The target is UPF0102 protein PEL8287_01013, from Alphaproteobacteria.

Target sequence: MSKPDEKGCAPPDRAQRHEAGQRAYLSGDSAERSVAAEYFKRGCTVLETRWRGHGGEIDLIIRDGPVYVFCEVKKARNFDVAMTRLRPAQMRRIHAAAEEFLGTTKSGSLSEVRFDLAIMDGQGRIEILENAFGHF

Starting minibinder sequence: GPSEKLARLTREMGELLAQEPLDEEAIVRVALEMAKEVEKISGTELATELKKLLVQLNMTDDPKVKEKVRKGFEKQLDAVERVMAQ

Structure prediction before any mutation:
Amino acid sequence: MSKPDEKGCAPPDRAQRHEAGQRAYLSGDSAERSVAAEYFKRGCTVLETRWRGHGGEIDLIIRDGPVYVFCEVKKARNFDVAMTRLRPAQMRRIHAAAEEFLGTTKSGSLSEVRFDLAIMDGQGRIEILENAFGHF
Amino acid sequence: GPSEKLARLTREMGELLAQEPLDEEAIVRVALEMAKEVEKISGTELATELKKLLVQLNMTDDPKVKEKVRKGFEKQLDAVERVMAQ
């Protein structure tokens, strides 16, 4: 399998130009693209969109320095509504898919990881709850 | 004012957290309002911690995890009370 974290984006200036080309690469819905752009603004590199493993799909896989970030994206008018759309089974599938993805990287299970929840409302405002579902 | 509303919500949460079994629906409603009021007073950091506890409560059926979340809420109530005292 490829090592996507080593082929990802460059520093922010180059990432901005790469972001325009990466929009064609990011074929998800507008919420996923907007959240990816937010991570770029925070200095992160988006490695994958809609990555499919055998156990499930991950909306965004991001590198934040040494940390692999697995992000679930919810489009909802507010946090209250987003919370009603979270399911234990979905979170278990995301965790399983993340383990599978890490198996394709050089560092594997030794990597630092984080599981984020990103919520985008109808106005395009984004709230990212870092590490929201990594420690059950 | 906002401080008085938050004080009432904090007392109500304390009572809810002492119940056996927990009234999870009420905890969710009160914690959501608490997060909104805390954000007005002290910004996003403490509100985010309350939201993360709500996510965790909603994502489990395991009583052991629910007990950890309950203790997490108790810890955050202490932090909320410190914010209200300022």

Every structure and binding outcome described here comes from computational prediction, not measurement.

## Design 1

What does V55M+V65I, in binder helices 3 and 4, do to the starting template?

Result: It is expected to reduce affinity sharply. V55 nestles against target F79, L86 and L117, and V65 against target F136, whereas the variant has no reliable pose. The larger side chains may crowd these hydrophobic sites, though either could be responsible.

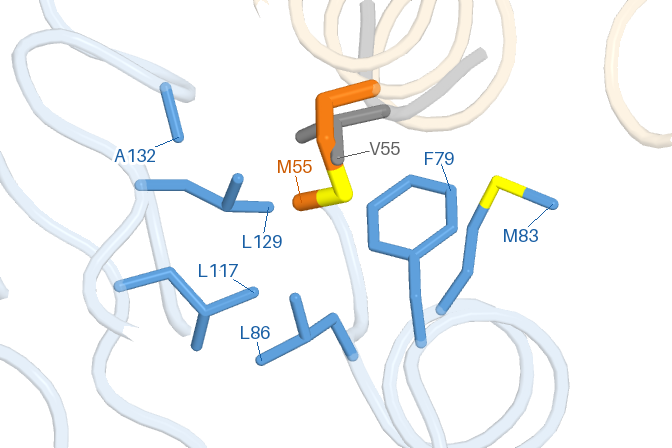
V55M near target F79, L86 and L117, with the old side chain gray, the new one orange and target residues blue. In every panel, a dashed line is a polar contact in that particular model; some don't hold up in repeat predictions, and the text doesn't count them.

## Design 2

How does K51A+L54I, both in helix 3, compare with the template?

Result: It scores far below, and its placement is uncertain. Alanine cannot reproduce K51's salt bridge to target E127 or its reach across target F79 and L129. Isoleucine also changes the shape of position 54, where leucine meets target F79 and M83.

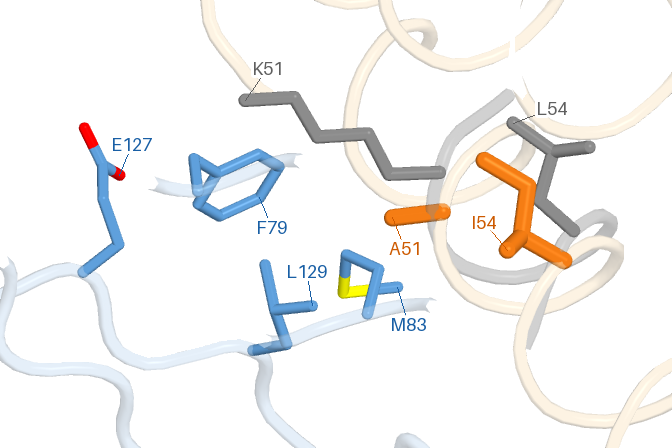
K51A+L54I beside target F79, M83, E127 and L129.

## Design 3

What follows from Q56K+N58M, farther along helix 3?

Result: This pair is expected to enhance affinity and becomes the template. K56 keeps glutamine's contact with target F136 and adds hydrogen bonds to the target backbone at N131, A132 and G134, as suits an amine on a long arm. M58 still touches target M83 but gives up asparagine's backbone hydrogen bond. Binder L53, K68 and V69 also reach F136, so a better hold on the target's tail may explain the gain.

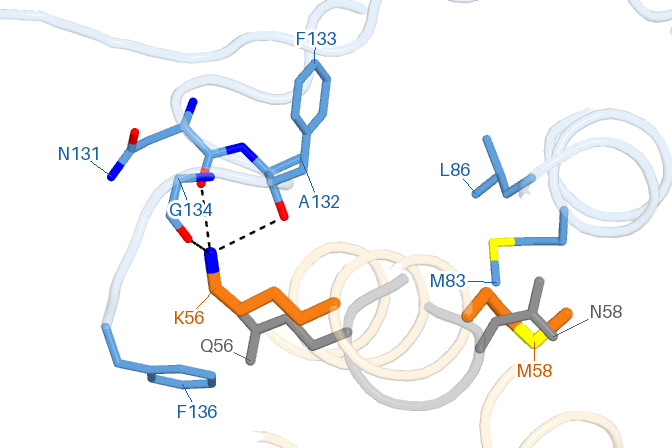
Q56K+N58M with target M83, N131, A132, G134 and F136.

## Design 4

Where helix 3 meets the following loop, what is the effect of M59F+T60V?

Result: The design scores above the template and replaces it. M59 touches target L86, M91 and F133, while the F59 ring spreads across target M83, L86, R87 and P88. V60 takes over F133, where threonine only grazes P88 and M91. Binder D62 and V65 gain target H135, although some other contacts lapse. Together, the substitutions seem to cover this largely nonpolar surface better.

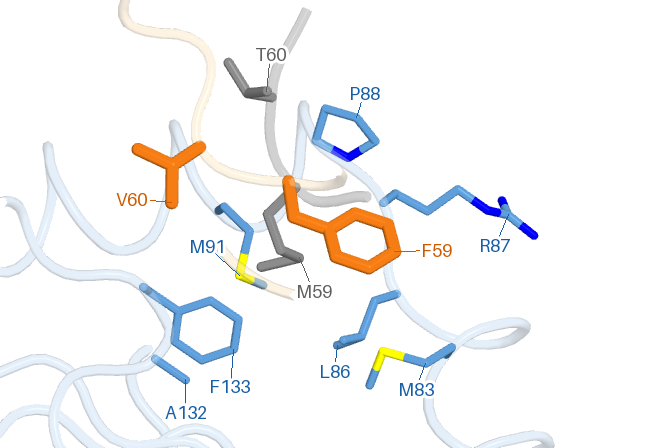
M59F+T60V among target M83, L86, R87, P88 and F133.

## Design 5

How does the binder fare with K51V+D61Y, in helix 3 and the loop?

Result: Predicted affinity falls steeply, and no dependable pose emerges. The substitutions remove the charges that pair K51 with target E127 and D61 with target R92. Either loss, or the altered shapes, could contribute.

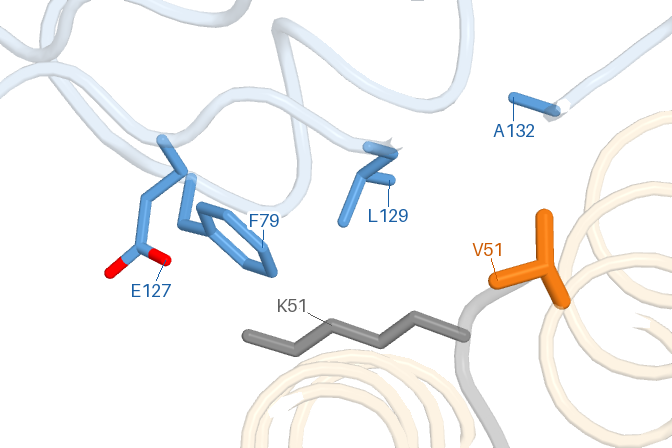
K51V near target F79, E127 and L129.

## Design 6

What happens with K36M+V69L, in helices 2 and 4?

Result: It scores far below the template. Neutral M36 loses lysine's salt bridge to target D80, and L69 loses valine's contact with target F136. Binder V60 and D62 also lose their packing against the target's tail, suggesting a disturbance beyond the substituted sites.

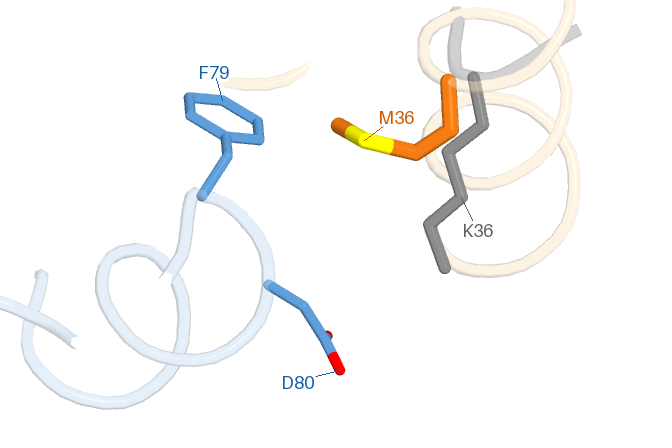
K36M beside target F79 and D80.

## Design 7

Does T10I+A35R, in helices 1 and 2, change the prediction?

Result: It scores about level with the template and is not kept. Position 10 has no stable target contact either way. Unlike alanine, R35 reaches target F79 and M83 and forms a salt bridge and backbone hydrogen bond with target D80. Binder K36 loses its own bridge to D80, so gains and losses may cancel.

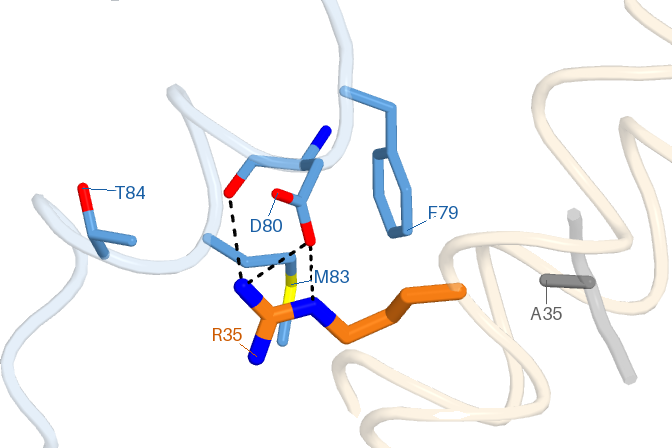
A35R near target F79, D80 and M83, with the old binder overlaid on the new pose.

## Design 8

What comes of K51W+K52V, at neighboring positions in helix 3?

Result: A large reduction in affinity is expected, with no convincing pose. Both lysines lie against target L129, and K51 also pairs with target E127. Tryptophan and valine offer nonpolar surface, but neither has lysine's flexible stem and charged tip, which may be what this site needs.

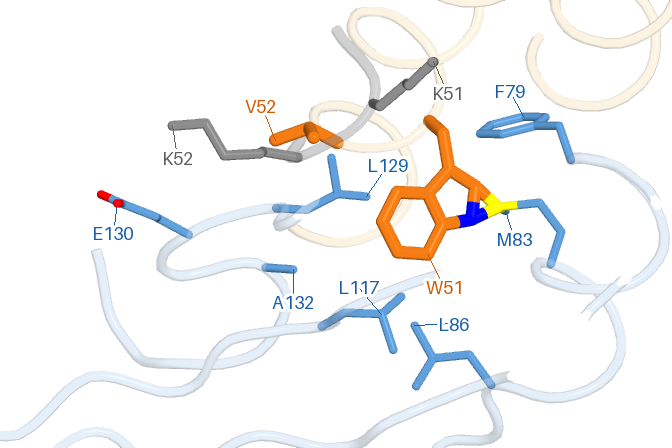
K51W+K52V with target F79, L129 and E130.

## Design 9

How do two aromatic substitutions in helix 3, K51W+M58Y, perform?

Result: The design lands far below the template and cannot be placed reliably. M58 only brushes target M83 and P88, while replacing K51 again removes the bridge to target E127. That recurring loss is a plausible cause, though the bulk of either ring may matter too.

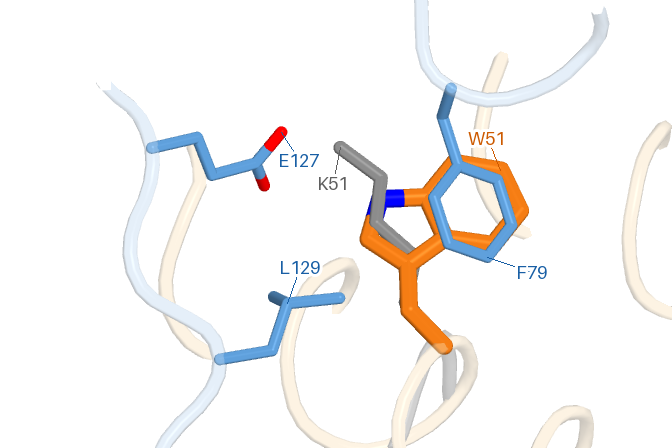
K51W overlaid on the earlier pose, near target F79, E127 and L129.

## Design 10

What does L32I+D62T, in helix 2 and the loop after helix 3, bring?

Result: It is expected to reduce affinity. I32 retains leucine's contact with target F79, but T62 loses aspartate's hydrogen bond and packing with target H135. Binder F59 also shifts from target M83, L86 and R87 toward M91. A less well anchored loop could account for the decline.

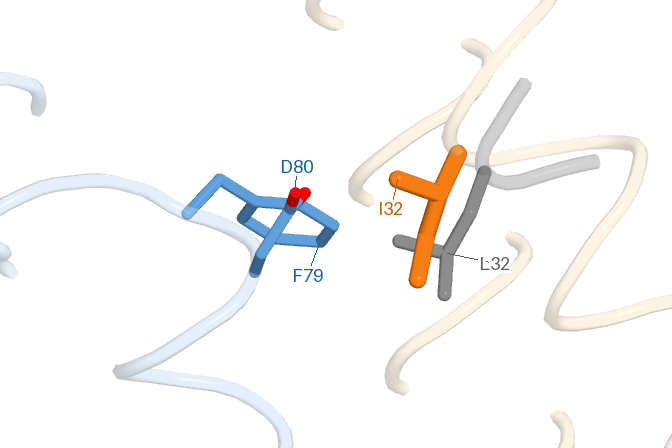
L32I beside target F79 and D80.

## Design 11

Where does A35R+E81A, in helices 2 and 4, stand against the template?

Result: It scores above and is carried forward. R35 adds a salt bridge to target D80 that alanine cannot make, and this time binder K36 keeps its own. Sharing the acidic partner may help. Position 81 makes no lasting contact before or after, but since A35R gives no net gain in design 7, arginine cannot take sole credit.

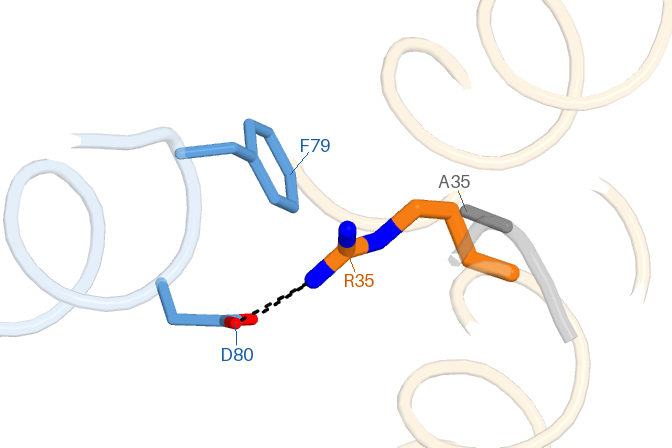
A35R next to target F79 and D80.

## Design 12

What is the effect of T10I+M13Q, both in helix 1?

Result: Expected affinity is about unchanged, and the template stays. Neither position engages the target steadily in either form. Elsewhere, binder R35 gains contacts with target D80 and M83 while K56 loses target G134 and F136, perhaps an even trade.

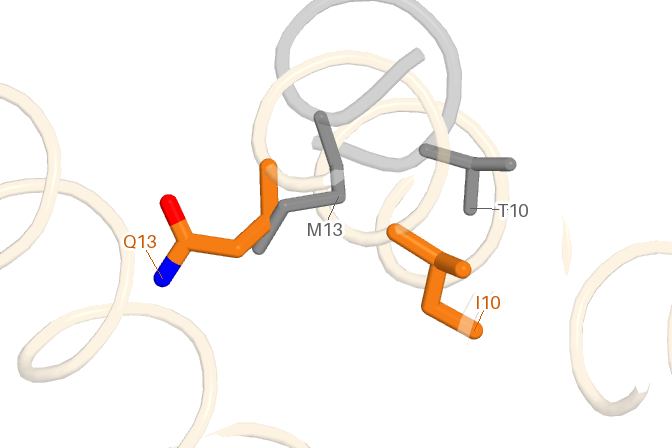
T10I+M13Q, with the old binder overlaid on the new pose and no target residue close enough to draw.

## Design 13

How does F59L+K68M, in helices 3 and 4, compare?

Result: It roughly ties with the template and is not adopted. L59 keeps target P88 and exchanges phenylalanine's other partners for target M91. M68 keeps lysine's contact with target F136 and adds H135. Binder R35 gains contacts as K56 and V60 lose some. In this pairing, a nonaromatic hydrophobic residue at 59 appears acceptable.

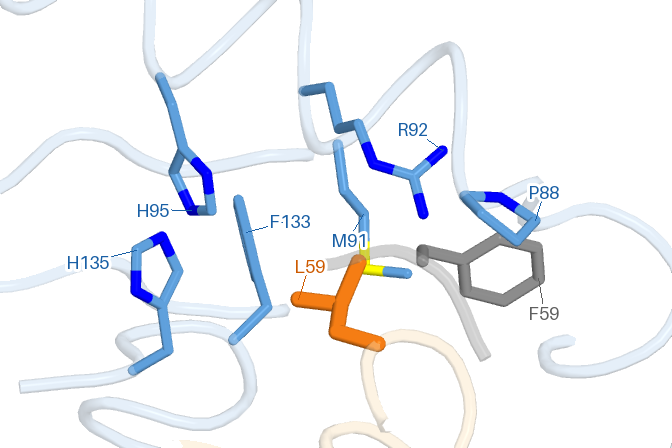
F59L near target P88, M91 and F133, with the old binder overlaid on the new pose.

## Design 14

What follows from R35K+L54W, in helices 2 and 3?

Result: The pair is expected to reduce affinity greatly, leaving no trustworthy pose. Lysine preserves the charge that R35 presents to target D80, though with different geometry. Tryptophan may be too large for L54's place against target F79, but the two effects cannot be separated.

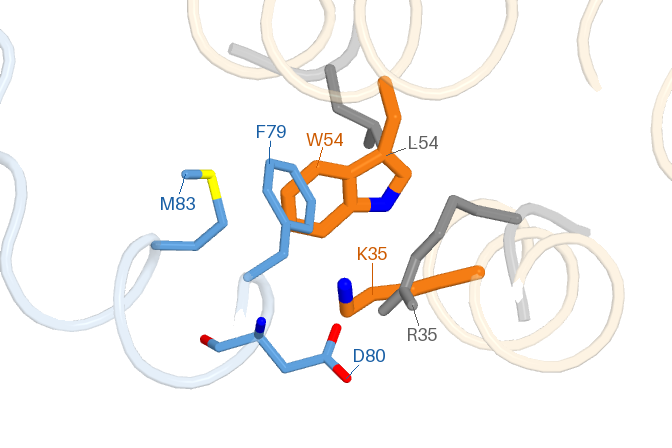
R35K+L54W overlaid on the earlier pose, beside target F79, D80 and M83.

## Design 15

How does F59H+D61E, around the end of helix 3, turn out?

Result: This design scores below the template. Of phenylalanine's partners, the more polar H59 retains only target L86. E61 forms a salt bridge with target R92, which D61 now hardly reaches, while binder V55 and D62 lose packing against target F133 and H135, respectively. The bridge apparently does not make up for the lost packing.

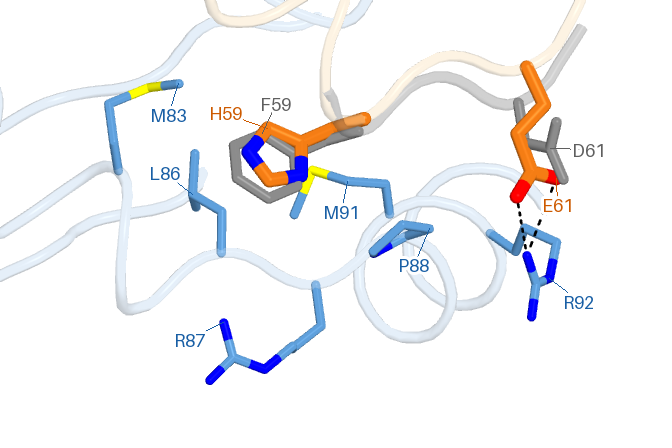
F59H+D61E among target M83, L86, P88 and R92.

## Design 16

What does R35D+K56F, in helices 2 and 3, do?

Result: Expected affinity drops sharply, and the binding pose is unresolved. Aspartate puts a negative charge where R35 pairs with target D80, inviting repulsion. Phenylalanine's ring cannot donate K56's hydrogen bonds to the target backbone at N131 and G134. Both changes plausibly hurt.

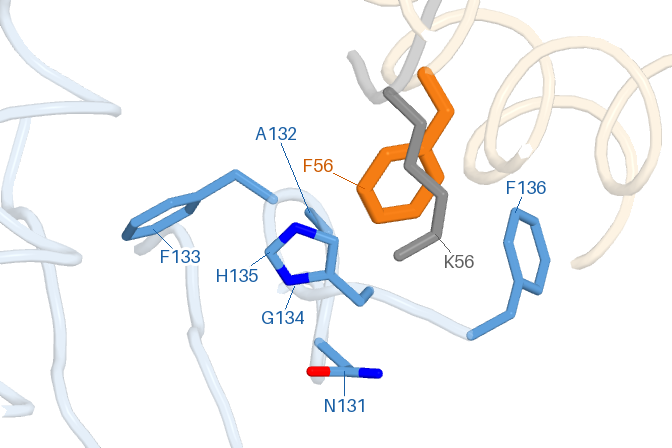
K56F overlaid on the earlier pose, near target N131, G134 and F136.

## Design 17

What happens when F59M+V60T restores the starting residues at these positions?

Result: The reversal is expected to reduce affinity. M59 returns to target L86, M91 and F133, giving up M83, R87 and P88. T60 loses valine's hold on F133 and merely skims P88 and M91. This agrees with design 4, again supporting F59 and V60 as a pair.

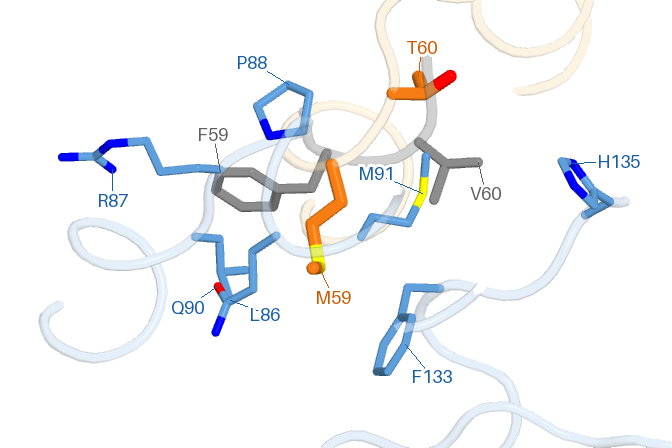
F59M+V60T with target L86, P88, M91 and F133.

## Design 18

How does the binder respond to K51P+K56Q in helix 3?

Result: It scores far below the template, with no credible pose. Proline removes the bridge to target E127 and may distort the helix. Glutamine replaces the lysine that bonds to the target backbone at N131 and G134, bonds that Q56 does not make in the starting design.

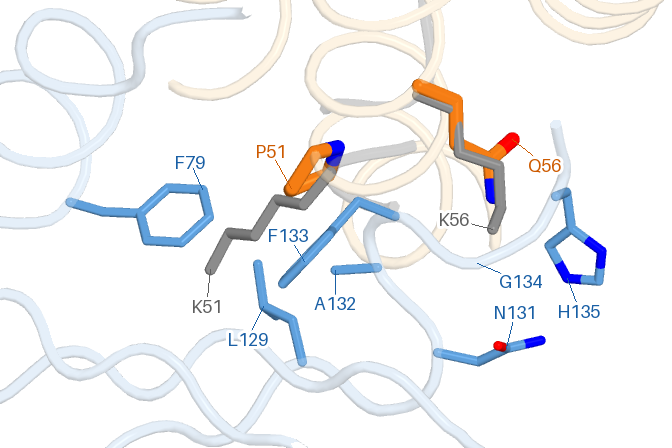
K51P+K56Q near target F79, L129, N131 and G134.

## Design 19

What is the outcome of R35F+V60R, in helix 2 and the loop after helix 3?

Result: It is expected to reduce affinity substantially. F35 rests against target F79 but forfeits the salt bridge to target D80, and charged R60 loses valine's contact with target F133. Binder V55 also loses target M83 and F133, and K56 its bond to target G134. Both new side chains seem poorly matched to their surroundings.

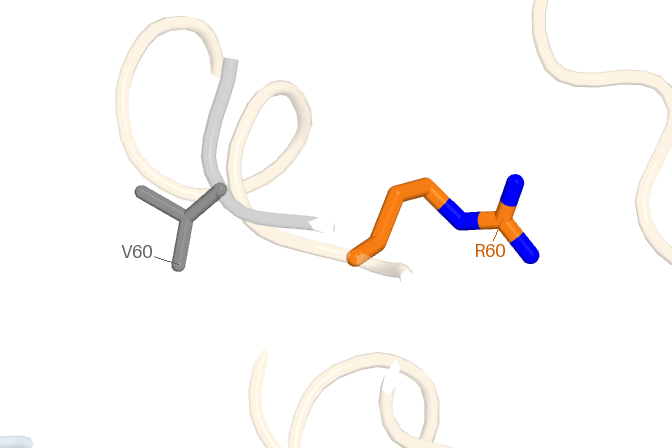
V60R, with the old binder overlaid on the new pose and no target residue near enough to show.

## What the predictions favor

Design 11 is the best overall. It carries A35R+Q56K+N58M+M59F+T60V+E81A, scores far above the starting design and has a confidently predicted interface.

Final sequence: GPSEKLARLTREMGELLAQEPLDEEAIVRVALEMRKEVEKISGTELATELKKLLVKLMFVDDPKVKEKVRKGFEKQLDAVARVMAQ

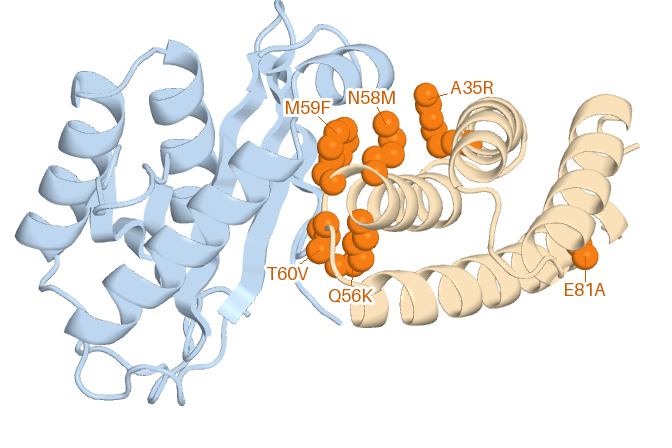
The final complex, with the target pale blue, the binder pale orange and side chains that differ from the start as orange spheres.

The predictions favor a hydrophobic center on binder helix 3 and the adjoining loop: L54 against target F79, compact V55 against target F79, M83, A132 and F133, M58 against target M83, F59 across target M83 and L86 to P88, and V60 against target F133. Leucine at 59 is tolerated alongside K68M.

Around this center, they favor positive side chains, with binder R35 and K36 facing target D80, K51 facing target E127, and K56 bonding to the backbone of the target's tail. Binder D62 hydrogen-bonds to target H135, while binder V65, K68 and V69 supply nonpolar surface for target F136.

They disfavor replacing K51, enlarging positions 54 or 55, placing polar side chains at 59 or 60, and removing the charges at 35, 36, 56 or 62. Because every substitution comes with a partner, these preferences for individual positions remain inferences.